User: A histidine on a strand, with phenylalanines and leucines for company, marks this site on a PTS system protein from Coprobacillus cateniformis. How do swaps in a 72-residue minibinder affect its fit there?

Target: MKFFNRKKENENNINIVSPIKGDVLPIEQTPDQLFAGKALGDGVVIKPKHGSLYSPCHGVVEVLFPTKHAIGIRLDNGASLFIHFGLETVRLNGQGFETFVKQGQRIKKGKLLLEVDLDYIRENAADDCVILAISELKDNFTINKNYGVHEVGDDIITIKGK

Starting binder: NPAEALERYRRAFGALSEELAREARARYPVSEDSLDFLFQQVFARVARRYPGLDQEAIQRVYEEISEALIRQ

Here is the predicted structure of the unmutated complex.
Amino acid sequence: MKFFNRKKENENNINIVSPIKGDVLPIEQTPDQLFAGKALGDGVVIKPKHGSLYSPCHGVVEVLFPTKHAIGIRLDNGASLFIHFGLETVRLNGQGFETFVKQGQRIKKGKLLLEVDLDYIRENAADDCVILAISELKDNFTINKNYGVHEVGDDIITIKGK
Amino acid sequence: NPAEALERYRRAFGALSEELAREARARYPVSEDSLDFLFQQVFARVARRYPGLDQEAIQRVYEEISEALIRQ
């Protein structure tokens, strides 16, 4: 399928798209104070409506461990985008998650990353929220967010350098 | 020397993880998930300083240290 990229991207203008169908909310609404306080980076929290999770960005998979509930992606501007699926999901040891990428792999926006069994997560974890947080972002960059219900591929975060 | 490089990685990852976990616990109620997320960020940060290390080896270091710090 052809995907029309409506915006020019480079190191100083990066568009993050919704990785999952769901309701994109301020990260402050995460039911965990460390996330909500932005101690782990600015970003968003998504209440998912579907278990298929796609790469929100171009980059390199820096973190992918056997637990598979979380993925770290190195962006072209040197920052990292971290995706954490659910709360109390690290204890599931990868159950409910299937990955389609490998540690170190170069990936493009829209690449399938995970299939998540939402029924299993909802039965065995504390929350099914999906957290996106940006770390190692240089001070000359700003972050803008588009909240609300989004489809996979809708722009939800724009990172611009001054 | 690969063994020395891995030991430097272990010390760097361990020291930074301990420091940031202590700071987080002092300021916030923490969860296993938020601590694990923090340690993944530290893993990425420290791994950039030690390119060429065996990925399985540094993942085992991550698992060992993060599990220990979460139990605290």
């Amino acid at each position: 399928m052809k995907f029309f990229n409506r915006k020019k991207e480079n190191e100083n203008n990066i568009n993050i798209v919704s990785p999952i169908k769901g309701d994109v909310l301020p990260i402050e609404q995460t039911p965990d104070q460390l996330f909500a306080g932005k101690a782990l980076g600015d970003g968003v929290v998504i209440k998912p409506k579907h278990g298929s999770l796609y790469s929100p960005c171009h980059g390199v998979v820096e973190v992918l461990f056997p637990t598979k509930h979380a993925i770290g992606i190195r962006l072209d501007n040197g920052a990292s985008l971290f995706i954490h699926f659910g709360l109390e999901t690290v204890r599931l040891n990868g159950q409910g998650f299937e990955t389609f990428v490998k540690q170190g792999q170069r990936i493009k926006k829209g690449k399938l990353l995970l299939e998540v069994d939402l029924d299993y997560i909802r039965e065995n974890a504390a929350d099914d929220c999906v957290i996106l947080a940006i770390s190692e972002l240089k001070d000359n960059f700003t972050i803008n967010k588009n909240y609300g219900v989004h489809e996979v591929g809708d722009d939800i975060i724009t990172i611009k350098g001054k | 020397n690969p063994a020395e490089a891995l030991e430097r990685y272990r010390r760097a990852f361990g020291a930074l993880s301990e420091e940031l976990a202590r700071e987080a616990r002092a300021r916030y109620p923490v969860s296993e998930d938020s601590l694990d997320f923090l340690f993944q960020q530290v893993f990425a940060r420290v791994a950039r300083r030690y390119p060429g290390l065996d990925q399985e080896a540094i993942q085992r270091v991550y698992e060992e240290i993060s599990e220990a710090l979460i139990r605290q």

Model: Structures and outcomes here are computed rather than measured, with binding predicted from how a model scores the interface. That histidine is the target's H84. The binder's second helix lies across it, flanked by contacts from the first helix, the connecting loop and the third helix. Each round builds on the running best and is compared with it.

User: What happens with V30->L/F37->Y?

Model: The predicted effect is strongly negative. In the binder's loop, L30 makes fuller contact with target L34. On the second helix, F37 sits among the target's F35, L40, F82, H84 and A133, whereas Y37 leaves L40, F82 and A133 and hydrogen-bonds to the target's E88 backbone. The hydroxyl may draw the ring out of its greasy pocket.

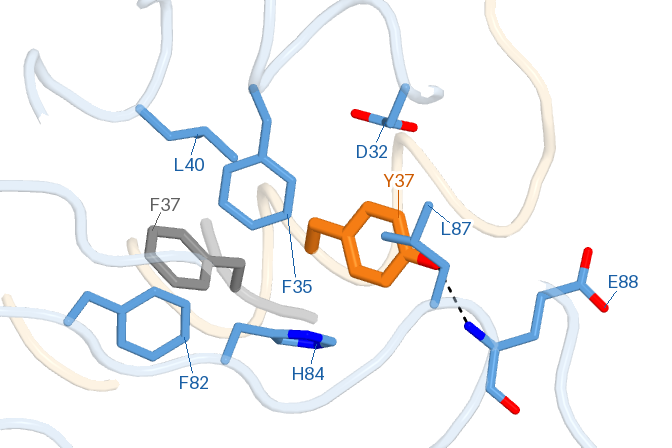
F37->Y, old side chain gray and new orange, with target F35, L40, F82, H84 and E88 in blue. These views use one predicted model apiece and draw its polar contacts as dashes; the description keeps to bonds found in a majority of the models.

User: And D33->L/F43->W?

Model: That is far inferior by the score, and the model cannot place it reliably. On the second helix, D33 normally hydrogen-bonds to the target's H84, T89 and nearby loop backbone, which a leucine side chain cannot do. Binder F43 rests on target V63 and F65, where tryptophan might also be too bulky.

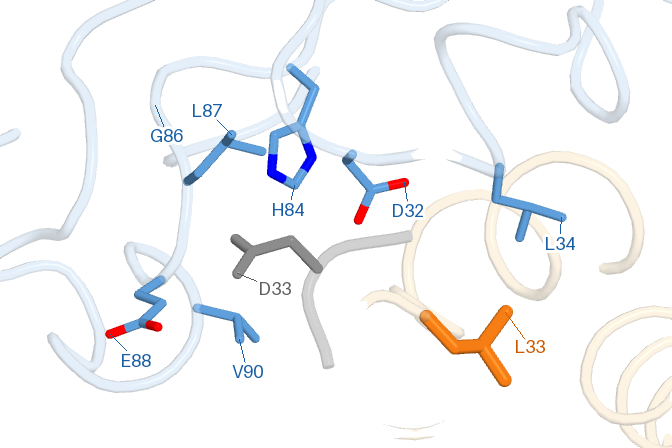
D33->L laid onto the earlier pose, near target H84, L87, E88 and V90.

User: How about Y28->F/Y62->W?

Model: The predicted effect is negative. Loop position 28 still touches target Q33, L34 and A39, and third-helix position 62 still meets target F65. Elsewhere, binder D33 and S34 lose hydrogen bonds to target H84 and D32, respectively. The local contacts do not explain why.

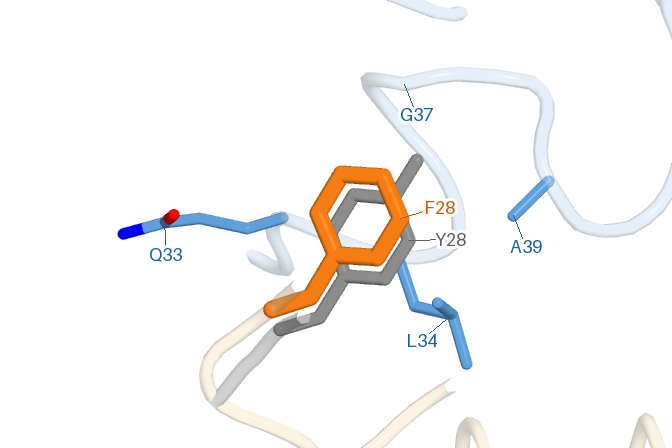
Y28->F beside target Q33, L34, G37 and A39.

User: What does P29->E/Q59->N do?

Model: It is superior by the score and becomes the running best. In the loop, E29 keeps proline's contact with target Q33 and adds a backbone hydrogen bond. On the third helix, N59 stays against target F65 and trades a hydrogen bond to the target's L64 backbone for one to Q103. Either swap could be responsible.

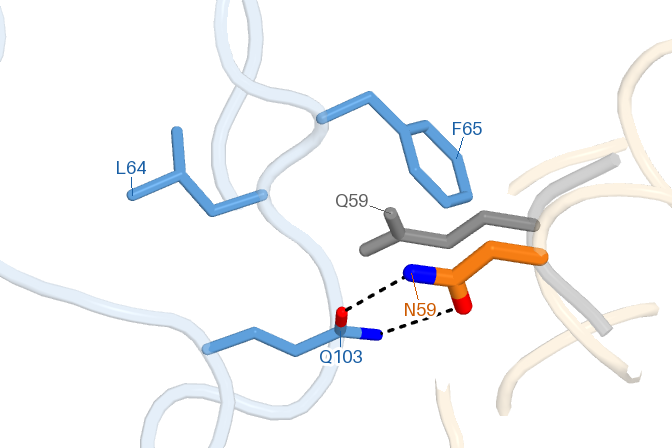
Q59->N with target L64, F65 and Q103.

User: From there, R8->A/Q55->N?

Model: This pair is inferior by the score. First-helix position 8 has no lasting target contact either way. On the third helix, Q55 lies against target Q103, which the shorter asparagine hardly reaches. That may contribute, as may binder D33 losing its hydrogen bond to target T89.

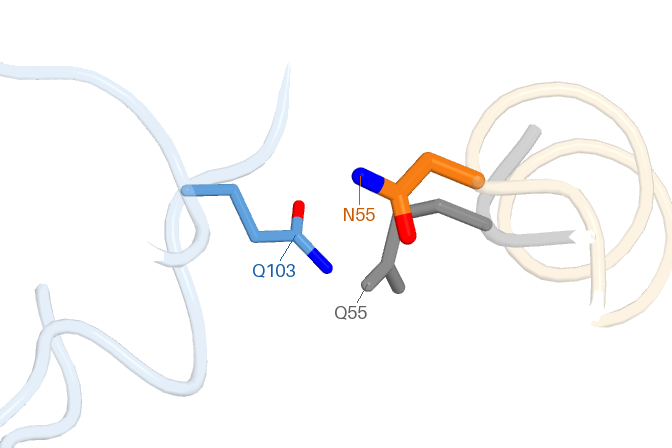
Q55->N next to target Q103.

User: What about L38->F/R45->K?

Model: It has a large negative predicted effect. Both positions are on the second helix. F38 touches target L40 as leucine does, while K45 stays beside target E136 without arginine's salt bridge. Binder S34 also loses its hydrogen bond to target D32. Poorer charge pairing or crowding by the ring could be the cause.

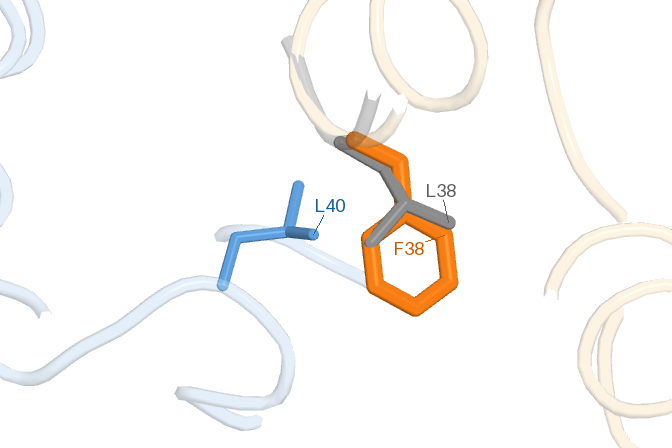
L38->F against target L40.

User: How does Q55->D/N59->F fare?

Model: By the score, it is inferior. Binder F59 covers target F65 and P66 but gives up the hydrogen bond to Q103, which binder D55 only grazes. Binder D33 also loses hydrogen bonds to target H84 and the T89 backbone. The added packing apparently does not repay the polar losses.

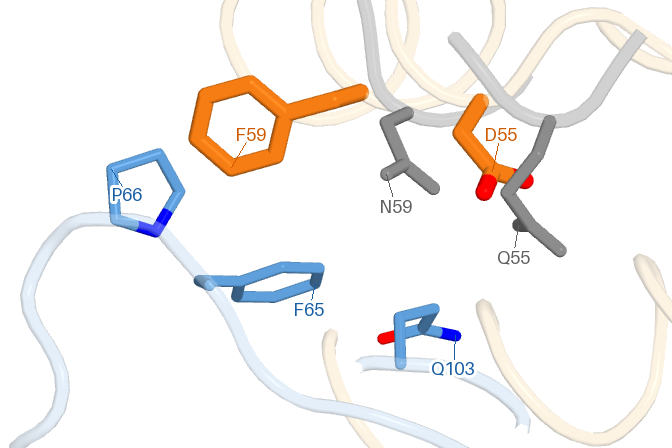
N59->F and Q55->D with target F65, P66 and Q103.

User: And F37->E/R48->K?

Model: The predicted effect is sharply negative, with no dependable pose. Glutamate would bury a charge in phenylalanine's hydrophobic pocket. Further along the second helix, R48 ordinarily forms a salt bridge with target E62 and hydrogen-bonds to target S80 and the G78 backbone, a network lysine probably cannot reproduce.

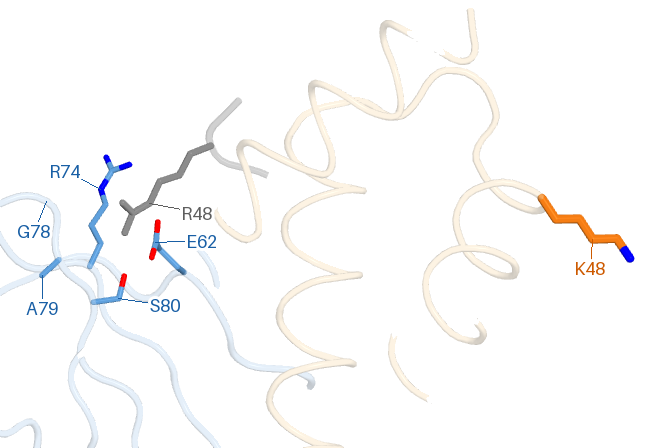
R48->K laid onto the earlier pose, among target E62, R74, G78 and S80.

User: What comes of S34->L/R45->N?

Model: The design is much inferior by the score, and its placement is uncertain. Second-helix S34 fits against target L34 and F35 while hydrogen-bonding to D32. Leucine lacks that hydroxyl and may not fit, and a neutral asparagine cannot keep R45's salt bridge to target E136.

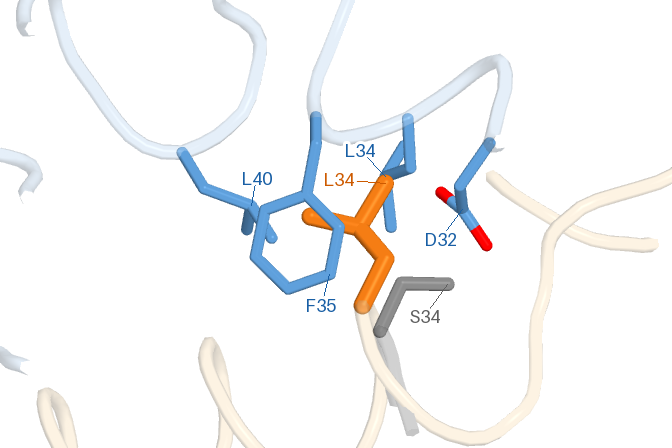
S34->L laid onto the earlier pose, beside target D32, L34, F35 and L40.

User: What about A47->M/Y62->F?

Model: The predicted effect is positive, so both swaps join the running best. Second-helix A47 has no consistent target contact, whereas the longer methionine reaches target E62. Binder F62 remains against target F65 without the hydroxyl. The extra reach plausibly helps, though this round cannot separate the swaps.

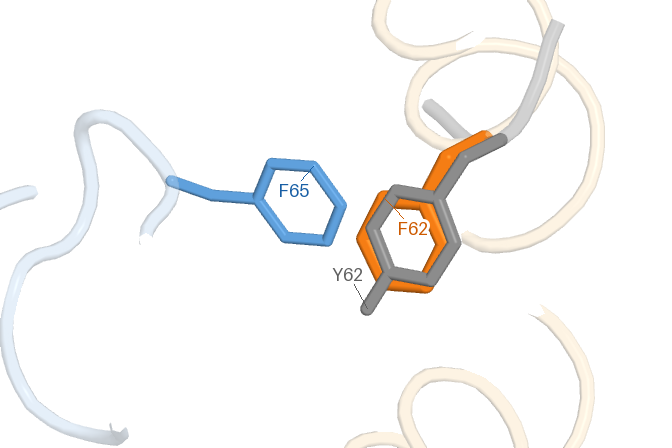
Y62->F against target F65.

User: How does Y28->L/R48->F compare?

Model: It is far inferior by the score, and no trustworthy pose emerges. Leucine removes the ring that lies on target Q33, L34 and A39. Phenylalanine offers neither the charge nor the hydrogen bonds that R48 brings to target E62, G78 and S80. Both losses may matter.

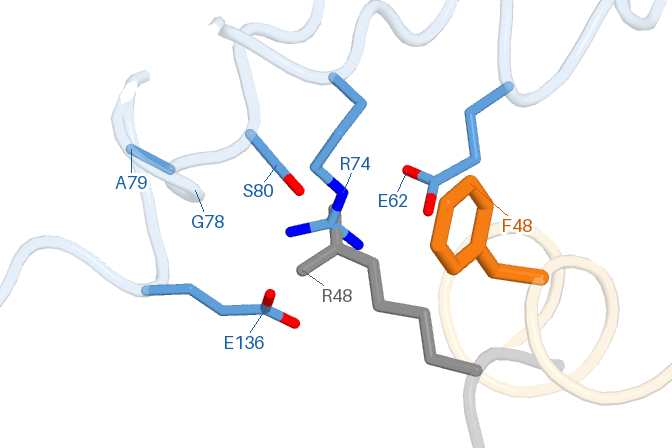
R48->F near target E62, R74, G78, S80 and E136.

User: And D33->E/D36->S?

Model: Here the predicted effect is strongly negative. Binder E33 keeps aspartate's contacts with target H84 and the adjoining loop. One helical turn along, D36 hydrogen-bonds to target H69 and leans on V90, while serine loses that bond and only brushes V90. This suggests a cost at position 36, though the longer glutamate could also add strain.

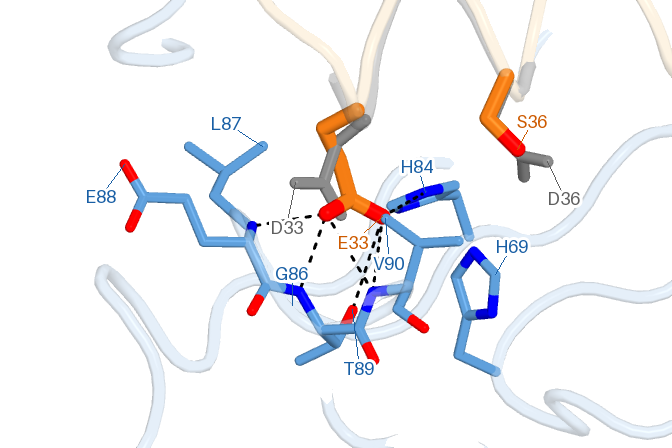
D33->E and D36->S with target H69, H84, T89 and V90.

User: What does F37->N/Q55->D give?

Model: A design greatly inferior by the score, which the model cannot confidently position. Asparagine is probably too small and polar to replace phenylalanine among target F35, L40 and F82. Aspartate also shortens the side chain that meets target Q103.

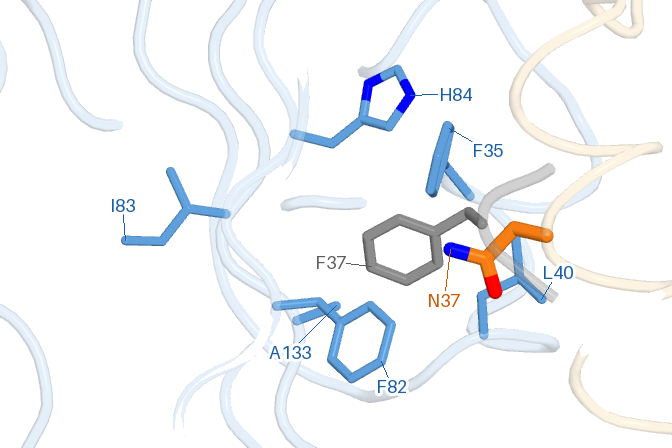
F37->N among target F35, L40, F82, H84 and A133.

User: How about D33->K/R45->H?

Model: Its predicted effect is heavily negative, leaving the pose unresolved. Lysine puts a long, positive side chain where aspartate hydrogen-bonds to target H84 and T89. Histidine, shorter than arginine and mostly neutral, is unlikely to preserve the salt bridge with target E136.

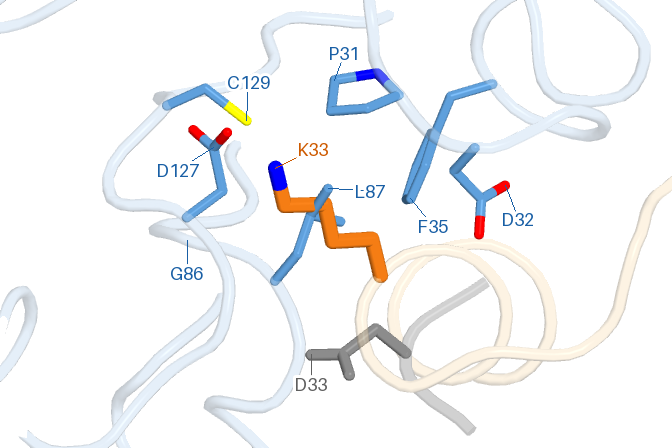
D33->K laid onto the earlier pose, near target D32, F35, G86 and L87.

User: What happens with Q40->F/Q55->D?

Model: By the score, it is far inferior. Second-helix Q40 touches target V63, F65 and F82, and phenylalanine extends that to L64, A70 and I71. However, binder D33 loses its hydrogen bond to target T89, binder D36 leaves target V90, and binder D55 scarcely meets target Q103. The ring may nudge the helix out of position.

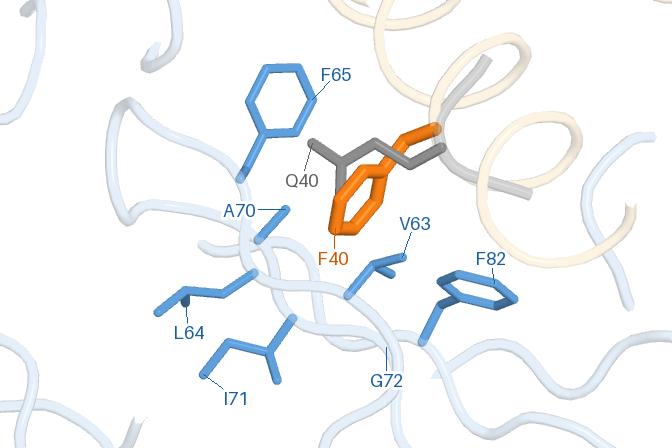
Q40->F among target V63, L64, F65, A70, I71 and F82.

User: And G14->A/F37->M?

Model: The predicted effect is positive, making this the running best. Binder M37 keeps phenylalanine's contacts with target F35, L40, F82 and H84, though not A133, and binder Q41 now touches target S135. Flexible, nonpolar methionine may settle well into the pocket. Position 14 stays away from the target, but alanine could steady the first helix, so neither swap earns sole credit.

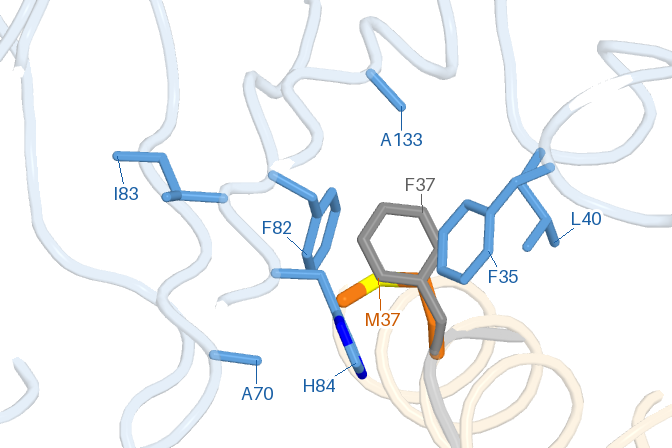
F37->M among target F35, L40, F82, H84 and A133.

User: Which design is best overall?

Model: The one carrying G14->A/P29->E/F37->M/A47->M/Q59->N/Y62->F, which is far superior to the start by the score and has a confidently predicted interface.

Final binder: NPAEALERYRRAFAALSEELAREARARYEVSEDSLDMLFQQVFARVMRRYPGLDQEAINRVFEEISEALIRQ

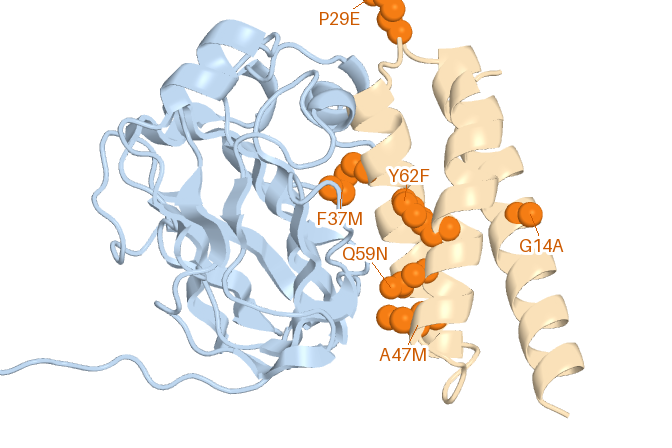
The whole final complex, target pale blue and binder pale orange, with side chains that differ from the start as orange spheres.

User: So what does this target want from a binder?

Model: Because the swaps come in pairs, lessons about single positions are inferences. The predictions favor a second helix with a nonpolar side chain at 37, methionine or phenylalanine, in the pocket beside target H84. Around it they favor short polar residues: D33 for target H84 and T89, S34 for target D32, and D36 for target H69. Further along, they favor arginines at 45 and 48, paired with target E136 and E62.

At the edges, the favored design has Y28 and E29 by target Q33, M47 on target E62, Q55 and N59 at target Q103, and F62 on target F65.

The predictions argue against polar or charged groups at 37, extra bulk at 34, 38 or 40, shortening 55, and replacing those aspartates or arginines, even with the same charge. They also disfavor extra packing that comes at the expense of the hydrogen bonds around target H84.